# An antibody Fv against a Desulfovibrio cation transporter

## The starting interface

The starting design was an antibody Fv that sat across helix, loop and strand residues of a cation transporter from an unclassified Desulfovibrio. The target sequence may represent only one domain of that protein.

Target: MNNIRVKHSLPHRVRLKVPAVRNSEKIARNLEKYADDIEGIYWARVNTVCAGLVIRFDESMFTENEIINLFMQQVTQRTT

Starting design: VH: QVQLQQPGAELVKPGASVKLSCKASGYPITILVINWVKQRPGQGLEWIGNIRLLNGKTHYNEKFKNKATLTVDTSSSTAYMQLSSLTSDDSAVYYCANFPNSNAYWGQGTLVTVSA VL: DIVMTQAAPSVPVTPGESVSISCRSSKSLVNDDGDTYLYWFLQRPGQSPQLLIYRASNRHSGVPDRFSGSGSGTAFTLRISRVEAEDVGVYYCLQTFETPYTFGAGTKLELK

A model of the two together, with the target as the first chain:
Amino acid sequence: MNNIRVKHSLPHRVRLKVPAVRNSEKIARNLEKYADDIEGIYWARVNTVCAGLVIRFDESMFTENEIINLFMQQVTQRTT
Amino acid sequence: QVQLQQPGAELVKPGASVKLSCKASGYPITILVINWVKQRPGQGLEWIGNIRLLNGKTHYNEKFKNKATLTVDTSSSTAYMQLSSLTSDDSAVYYCANFPNSNAYWGQGTLVTVSA
Amino acid sequence: DIVMTQAAPSVPVTPGESVSISCRSSKSLVNDDGDTYLYWFLQRPGQSPQLLIYRASNRHSGVPDRFSGSGSGTAFTLRISRVEAEDVGVYYCLQTFETPYTFGAGTKLELK
């Protein structure tokens, strides 16, 4: 009864909707490469059709909010 | 790409403390984690712990929890490791390193010699 | 803590031969997405460790293709084909799957 719990976020993961990656393989690959060069982030994966971004990370190093802020800043820099 | 700079050597006396530095450049401080690794002469590598450069959050290998203290000076992009109550067992090369999933960055190491 | 075991402390080799260096972990290094968090490093005398292989099987940029990594789960192999004199040094595996990060004890490659 008490387990309606996690409907959108898995442990050590965050999912974002990022319109800027829709149909943009270059932005998508750059975000995934950005993740691969950060200690404490396991990976990022982009679906350019649905504009989805999933990031898996070590919660002992980063908080979910830090991860969101890091990646949204990267999206903003790459689209301006 | 991360560049990590360490002083080459430190000579210290038993019972004293030493503070080793690792200056980072080439990457935003908001994402850097600095790992510290010990290597005694002719021996293997031991992970001591790590620290986030931005906020000083640490993880320690339990073996070194009472020997090493990790700190940062975020404004100078420098991580520090203080080794206390030095004995000859602390004579080693100490590396700082960053270990992202697709790469690894190492400092050149600091040779600490504990001698009376 | 994850124990990393390199059973052979040294491996003698003749230049031109192939050699394999083994590393075993006490726990699976594979996450739920299939990624493996294992590095191979070479430390030549007097130098910092240098990266050879990341994520068990990916050769780092600039590393000759005679170096290859394989394995999954708890058993890993670094293969060096056509060994050259410059390959002499100590080879370490490292797991970064969870803290504390742990190294194998190292395997020294020696020319005979």

Numbering is sequential along each chain, without an antibody scheme. Binder residues are marked VH or VL, and unmarked residues belong to the target.

CDR-H3 lay along the target from Asp36 to Tyr42, where a helix gave way to a loop and then a strand. In that loop, Glu39 received hydrogen bonds from VH Asn35, VH Asn98 and the backbone of VH Phe99. CDR-H2 met Ser60, Met61, Phe62 and Glu66, while CDR-L1 reached Trp43 and Arg56.

All structures and outcomes here come from computed predictions, and none reflects a measured affinity. Each trial was compared with the working design, meaning the best design up to that point.

## CDR-L1 and the Asp37 region

Trial 1 combined VH proline 100 to valine with VL aspartate 35 to asparagine, and it ranked worse. Valine rested against Asp37 and Ile38 as proline had, while the asparagine gave up faint contact with Trp43 and Arg45. VL gained hydrogen bonds to Tyr42 and Trp43, but VH Tyr27 lost its bond to Asp37 and VH Ser102 its bonds to Asp36. Proline's rigid ring may have helped shape CDR-H3, although neither mutation was tested alone.

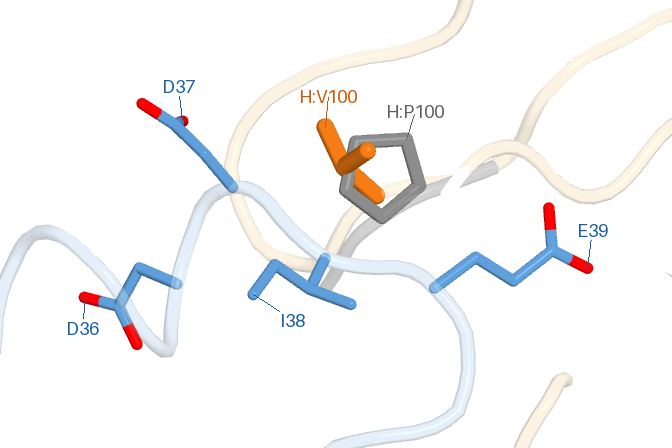
VH proline 100 to valine beside target Asp37 and Ile38, with the old side chain gray, the new one orange and target residues blue. Throughout, dashed lines are the polar contacts of just the one model drawn; the description keeps to bonds found in a majority of the models.

In trial 2, VL aspartate 33 to tyrosine accompanied VL aspartate 35 to asparagine. Predicted binding was far weaker, and the Fv could not be placed reliably. VL Asp33 had lain against Trp43 and hydrogen bonded to it, an arrangement a bulky ring might disrupt. Since the same asparagine had allowed a defined complex in trial 1, suspicion fell more on the tyrosine.

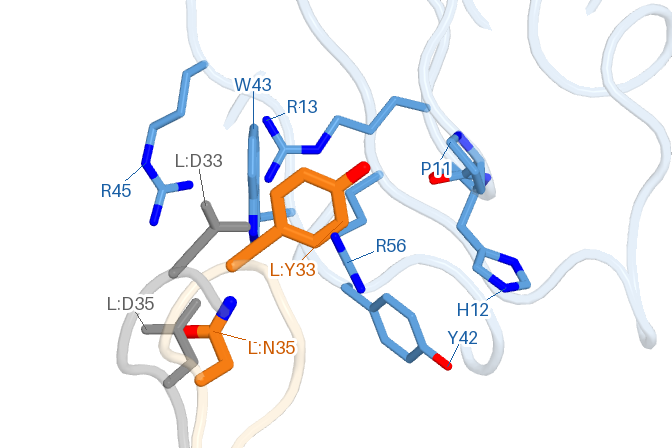
VL aspartate 33 to tyrosine and aspartate 35 to asparagine, laid onto the earlier pose near target Trp43, Arg45 and Arg56.

Trial 3 changed VH tyrosine 27 to phenylalanine and VH arginine 52 to lysine, and the pair ranked far worse. No dependable binding mode emerged. Phenylalanine lacked the hydroxyl that had bonded to Asp37. The arginine had touched Met61 and Phe62, bonded to the Met61 backbone and formed a salt bridge with Glu66. Lysine kept the charge with a different reach and bonding geometry, so either mutation could have contributed.

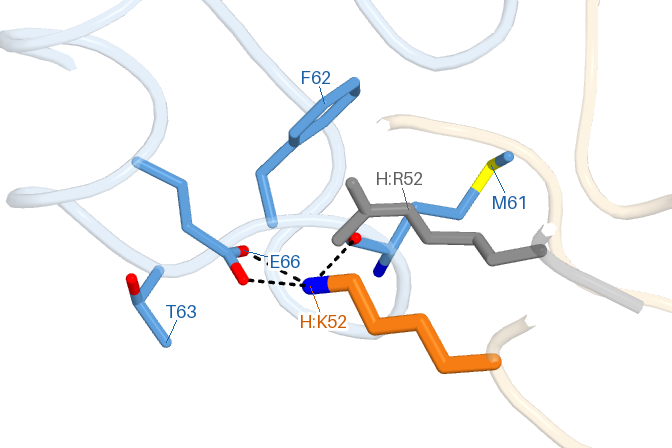
VH arginine 52 to lysine beside target Met61, Phe62 and Glu66.

Trial 4, VH asparagine 101 to threonine, was predicted to be strongly deleterious and left the pose uncertain. The asparagine had made a backbone-to-backbone hydrogen bond with Asp36 and had also bonded to the main chain of Ile41 and Tyr42. Threonine, shorter and branched near its base, probably could not bridge that span.

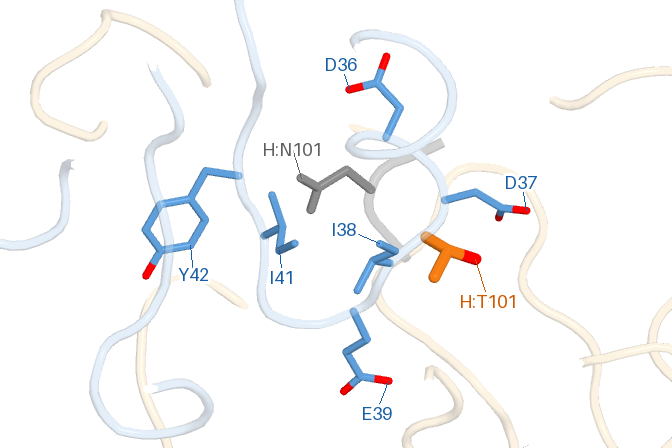
VH asparagine 101 to threonine, laid onto the earlier pose near target Asp36, Ile41 and Tyr42.

## The Glu39 loop and the Trp43 edge

With VH valine 33 to tyrosine and VL aspartate 35 to methionine in trial 5, the modelled interaction got much weaker. The valine had fitted against Glu39 and Met61, where a tyrosine may have been too large. With no trustworthy structure and a simultaneous change near Trp43, crowding remained only one possible cause.

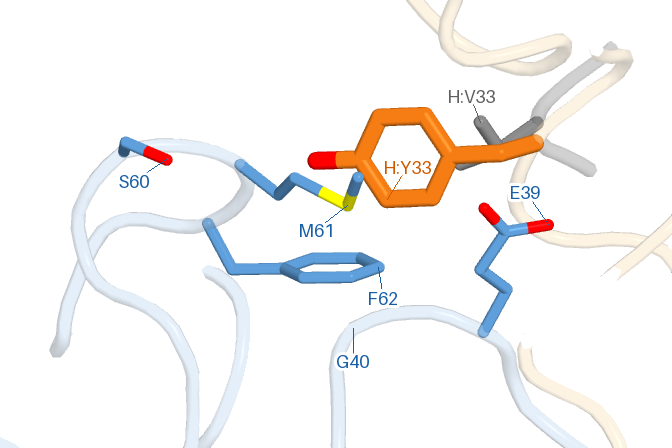
VH valine 33 to tyrosine, overlaid on the earlier pose beside target Glu39 and Met61.

Trial 6 paired VH asparagine 35 to valine with VL aspartate 35 to tryptophan. It ranked far worse and gave no settled complex. Valine's side chain could not replace the hydrogen bond to Glu39, and tryptophan brought considerable bulk to a position that had only grazed Trp43 and Arg45. Their effects could not be separated.

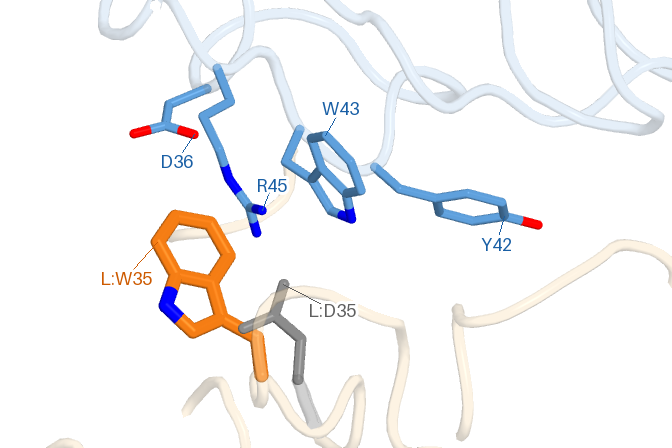
VL aspartate 35 to tryptophan near target Tyr42, Trp43 and Arg45.

Trial 7 changed only VL aspartate 35 to leucine, and predicted binding was far weaker, with no reliable pose. The aspartate's slight contacts did not explain so large a loss. A small polar residue may have supported the shape of CDR-L1, which would fit the milder result with asparagine in trial 1. The hydrophobic replacements here could therefore also have mattered in trials 5 and 6.

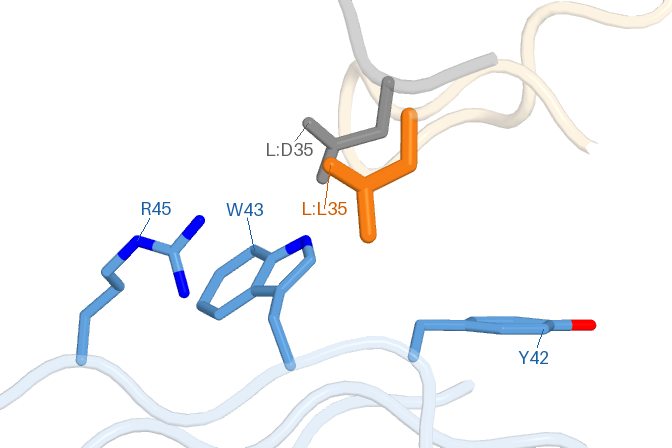
VL aspartate 35 to leucine, laid onto the earlier pose near target Trp43 and Arg45.

VH asparagine 98 to aspartate, in trial 8, was predicted to be strongly deleterious. The asparagine had hydrogen bonded to Glu39, and the variant had no convincing placement. Aspartate is almost the same size but exchanges a hydrogen bond donor for a negative charge, which probably repelled the glutamate.

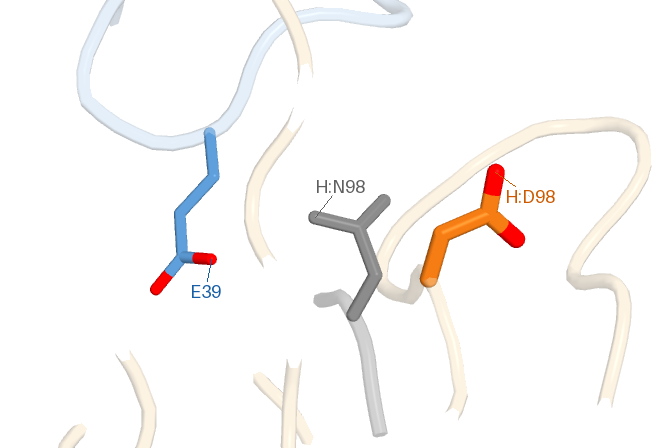
VH asparagine 98 to aspartate beside target Glu39.

Trial 9 changed VH phenylalanine 99 to leucine. Predicted binding was stronger, and this variant became the working design. The backbone hydrogen bond to Glu39 persisted. Elsewhere, VH Lys57 settled against Ser60 and VH Asn103 gained a hydrogen bond to Asp37, while VH Tyr27 lost its bond to that side chain. Because the mutated residue's own contact was unchanged, the benefit was probably indirect, perhaps from a better seating of CDR-H3.

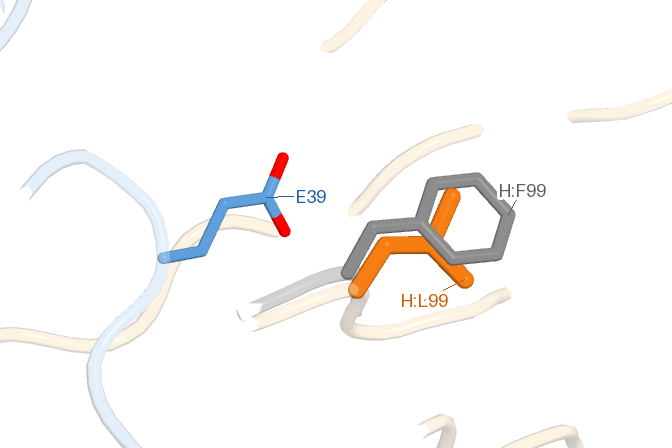
VH phenylalanine 99 to leucine beside target Glu39, with the old binder laid onto the new pose.

## The Ser60 loop and the Arg56 strand

Trial 10 introduced VH lysine 57 to histidine and VH proline 100 to asparagine, and the modelled interaction got much weaker. Histidine only brushed Ser60, losing the lysine's hydrogen bond to its backbone. The asparagine kept proline's contacts, reached Glu39 and bonded to the Asp37 backbone, yet VH Ser102 and VH Asn103 lost their bonds to Asp36 and Asp37, respectively. As in trial 1, replacing proline coincided with lost bonds nearby, though its share of the effect was unknown.

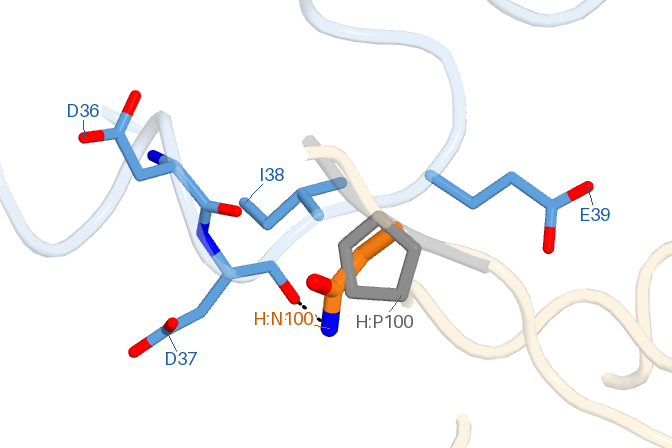
VH proline 100 to asparagine beside target Asp36, Asp37, Ile38 and Glu39.

In trial 11, VH arginine 52 to leucine was predicted to be roughly neutral and was not carried forward. Leucine lay against Met61 and Phe62 without the salt bridge to Glu66. VH Leu54 gained contact with Phe62 and Glu66, and VH Asn55 took over bonding to the Met61 backbone. These gains may have offset the losses, which included the VH Ser102 bonds to Asp36 and the packing of VH Lys57 against Ser60.

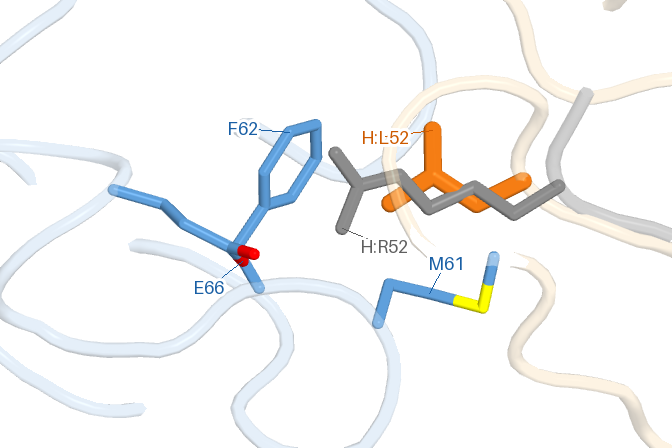
VH arginine 52 to leucine beside target Met61, Phe62 and Glu66.

Trial 12, VL aspartate 32 to leucine, ranked worse. The aspartate had formed a salt bridge with Arg56, whereas leucine made only glancing contact with Ser9. Leaving the arginine without this polar partner was the likely cost.

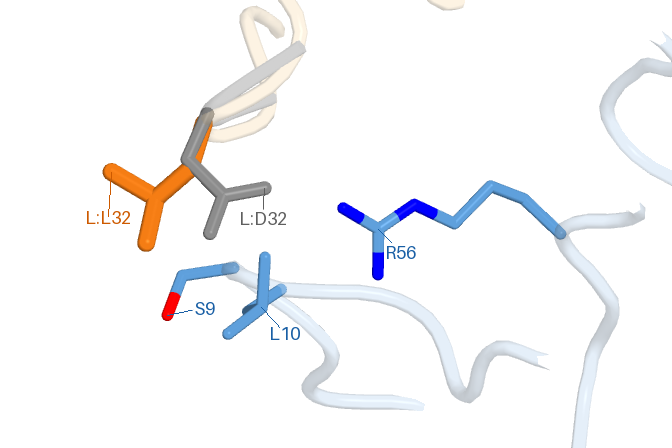
VL aspartate 32 to leucine near target Ser9, Leu10 and Arg56.

## The Asp36 to Glu39 stretch and its hydrophobic neighbours

Trial 13 combined VH leucine 99 to histidine with VL tyrosine 101 to leucine. Predicted binding was far weaker, and the complex was poorly defined. VH Leu99 had bonded to Glu39 through its backbone, and VL Tyr101 had only skimmed Glu39 and Met61. These contacts did not explain the result, although either side chain might have supported the loops from within the Fv.

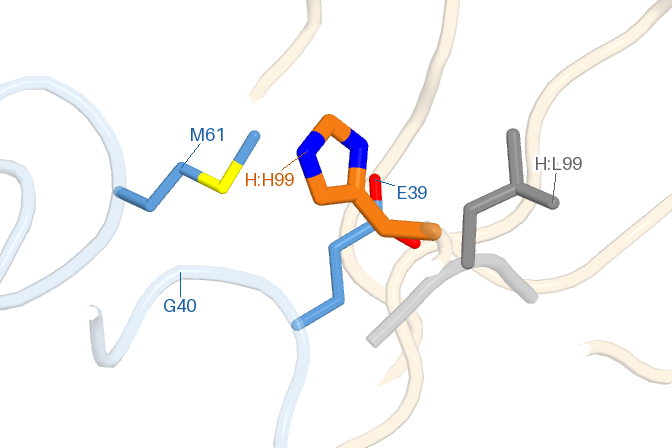
VH leucine 99 to histidine, laid onto the earlier pose near target Glu39, Gly40 and Met61.

VH isoleucine 31 to leucine and VH arginine 52 to aspartate together ranked far worse in trial 14, leaving no credible pose. The isoleucine had nestled among Ile38, Phe62 and Leu70, where different branching could have spoiled the fit. Trial 11 had shown that the arginine's charge was dispensable, but a negative charge near Glu66 may have added repulsion. Neither explanation was tested separately.

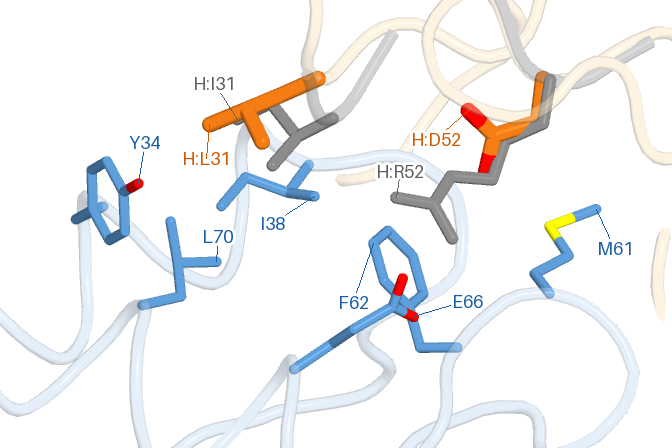
VH isoleucine 31 to leucine and arginine 52 to aspartate, overlaid on the earlier pose near target Ile38, Phe62, Glu66 and Leu70.

Trial 15 changed VH asparagine 98 to histidine, and the modelled interaction got much weaker. Histidine pressed against Glu39 but hydrogen bonded to the Asp37 backbone instead. VH Tyr27 gained contact with Asp37, while VH Val33 left Met61 and VH Ser102 lost its backbone pairing with Asp36. Together with trial 8, this suggested that Glu39 needed a compact, well-aimed donor here.

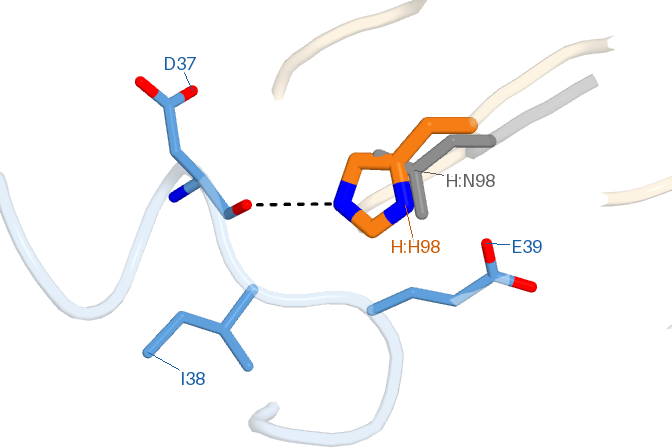
VH asparagine 98 to histidine beside target Asp37, Ile38 and Glu39.

In trial 16, VH serine 102 to histidine with VH tyrosine 105 to phenylalanine was predicted to be deleterious. Histidine engaged the Asp36 side chain in place of its backbone, while phenylalanine, lacking a hydroxyl, no longer held Asp37. VH Asn103 also let go of Asp37, and VH Lys57 of Ser60. Poorer hydrogen bonding around the helix end was a plausible cause, though neither mutation could be singled out.

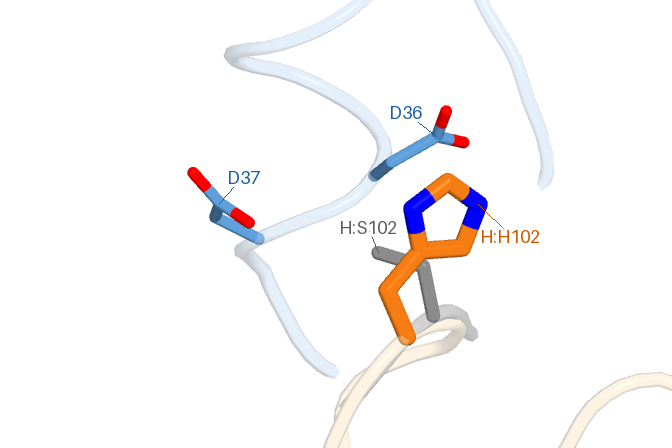
VH serine 102 to histidine beside target Asp36 and Asp37.

## The CDR-H2 and CDR-L1 flanks

Trial 17 paired VH arginine 52 to valine with VH lysine 57 to arginine. The variant ranked better, and both mutations joined VH Leu99 in the working design. Valine sat against the nonpolar side chains of Met61 and Phe62, while the new arginine only grazed Ser60 through Thr63. CDR-H1 contacts shifted too: VH Thr30 met Tyr34, Asp37 and Ile38, VH Ile31 left Ile38 and Leu70, and VH Tyr27 lost a bond to the Asp37 backbone. The smaller valine may have let VH settle differently, but the gain could be assigned only to the pair.

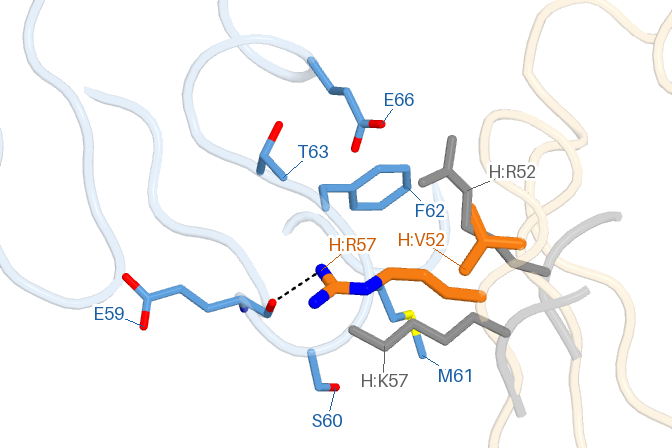
VH arginine 52 to valine and lysine 57 to arginine near target Ser60, Met61, Phe62 and Thr63.

Trial 18 changed VL aspartate 32 to serine. Predicted binding was about the same, so the working design was retained. The aspartate no longer had a persistent target contact, and Arg56 was paired with VL Asp33. Serine added a hydrogen bond to Arg56 without evident benefit. Unlike the leucine in trial 12, it kept the position polar and had no salt bridge to replace.

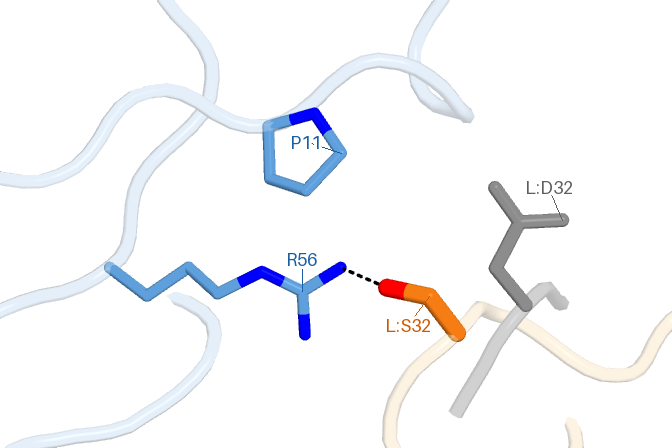
VL aspartate 32 to serine near target Pro11 and Arg56.

## The whole interface

The best design overall came from trial 17 and ranked far better than the start. It carried VH arginine 52 to valine, VH lysine 57 to arginine and VH phenylalanine 99 to leucine, and its interface was predicted with confidence.

Final design: VH: QVQLQQPGAELVKPGASVKLSCKASGYPITILVINWVKQRPGQGLEWIGNIVLLNGRTHYNEKFKNKATLTVDTSSSTAYMQLSSLTSDDSAVYYCANLPNSNAYWGQGTLVTVSA VL: DIVMTQAAPSVPVTPGESVSISCRSSKSLVNDDGDTYLYWFLQRPGQSPQLLIYRASNRHSGVPDRFSGSGSGTAFTLRISRVEAEDVGVYYCLQTFETPYTFGAGTKLELK

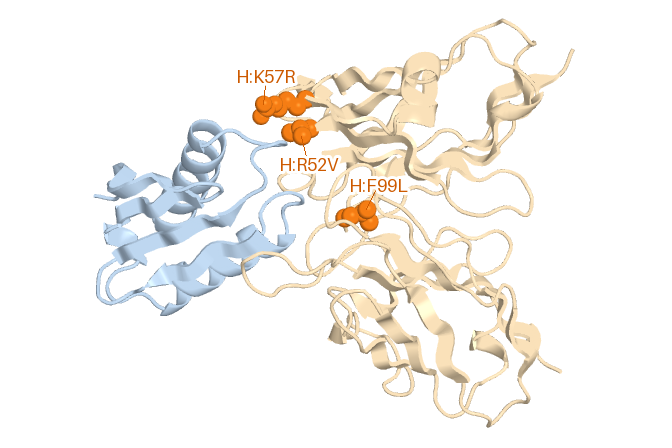
The final complex, with the target pale blue, the binder pale orange and side chains that differ from the start as orange spheres.

The predictions favored a binder that met the acidic stretch from Asp36 to Glu39 with neutral hydrogen bond donors. VH Asn35, VH Asn98 and the backbone of VH Leu99 held Glu39, while VH Asn101 bridged Asp36 and the main chain of Ile41 and Tyr42. Single mutations supported asparagine at VH 98 and 101, and leucine over phenylalanine at VH 99. The case for keeping VH Val33, VH Asn35 and VH Pro100 rested on paired mutations.

Beside this polar centre, the predictions favored aliphatic side chains over Ile38, Met61, Phe62 and Leu70, supplied by VH Leu32, VH Val52 and VH Leu54. A salt bridge to Glu66 was unnecessary. Near Trp43 and Arg56 they favored small polar or acidic residues at VL 32, 33 and 35, with VL Asp33 making the direct contacts.

The clearest changes to avoid were an acid or a ring at VH 98, threonine at VH 101, and leucine at VL 32 or 35. Paired trials also cautioned against an acid at VH 52 and bulky aromatics at VH 33 or VL 33.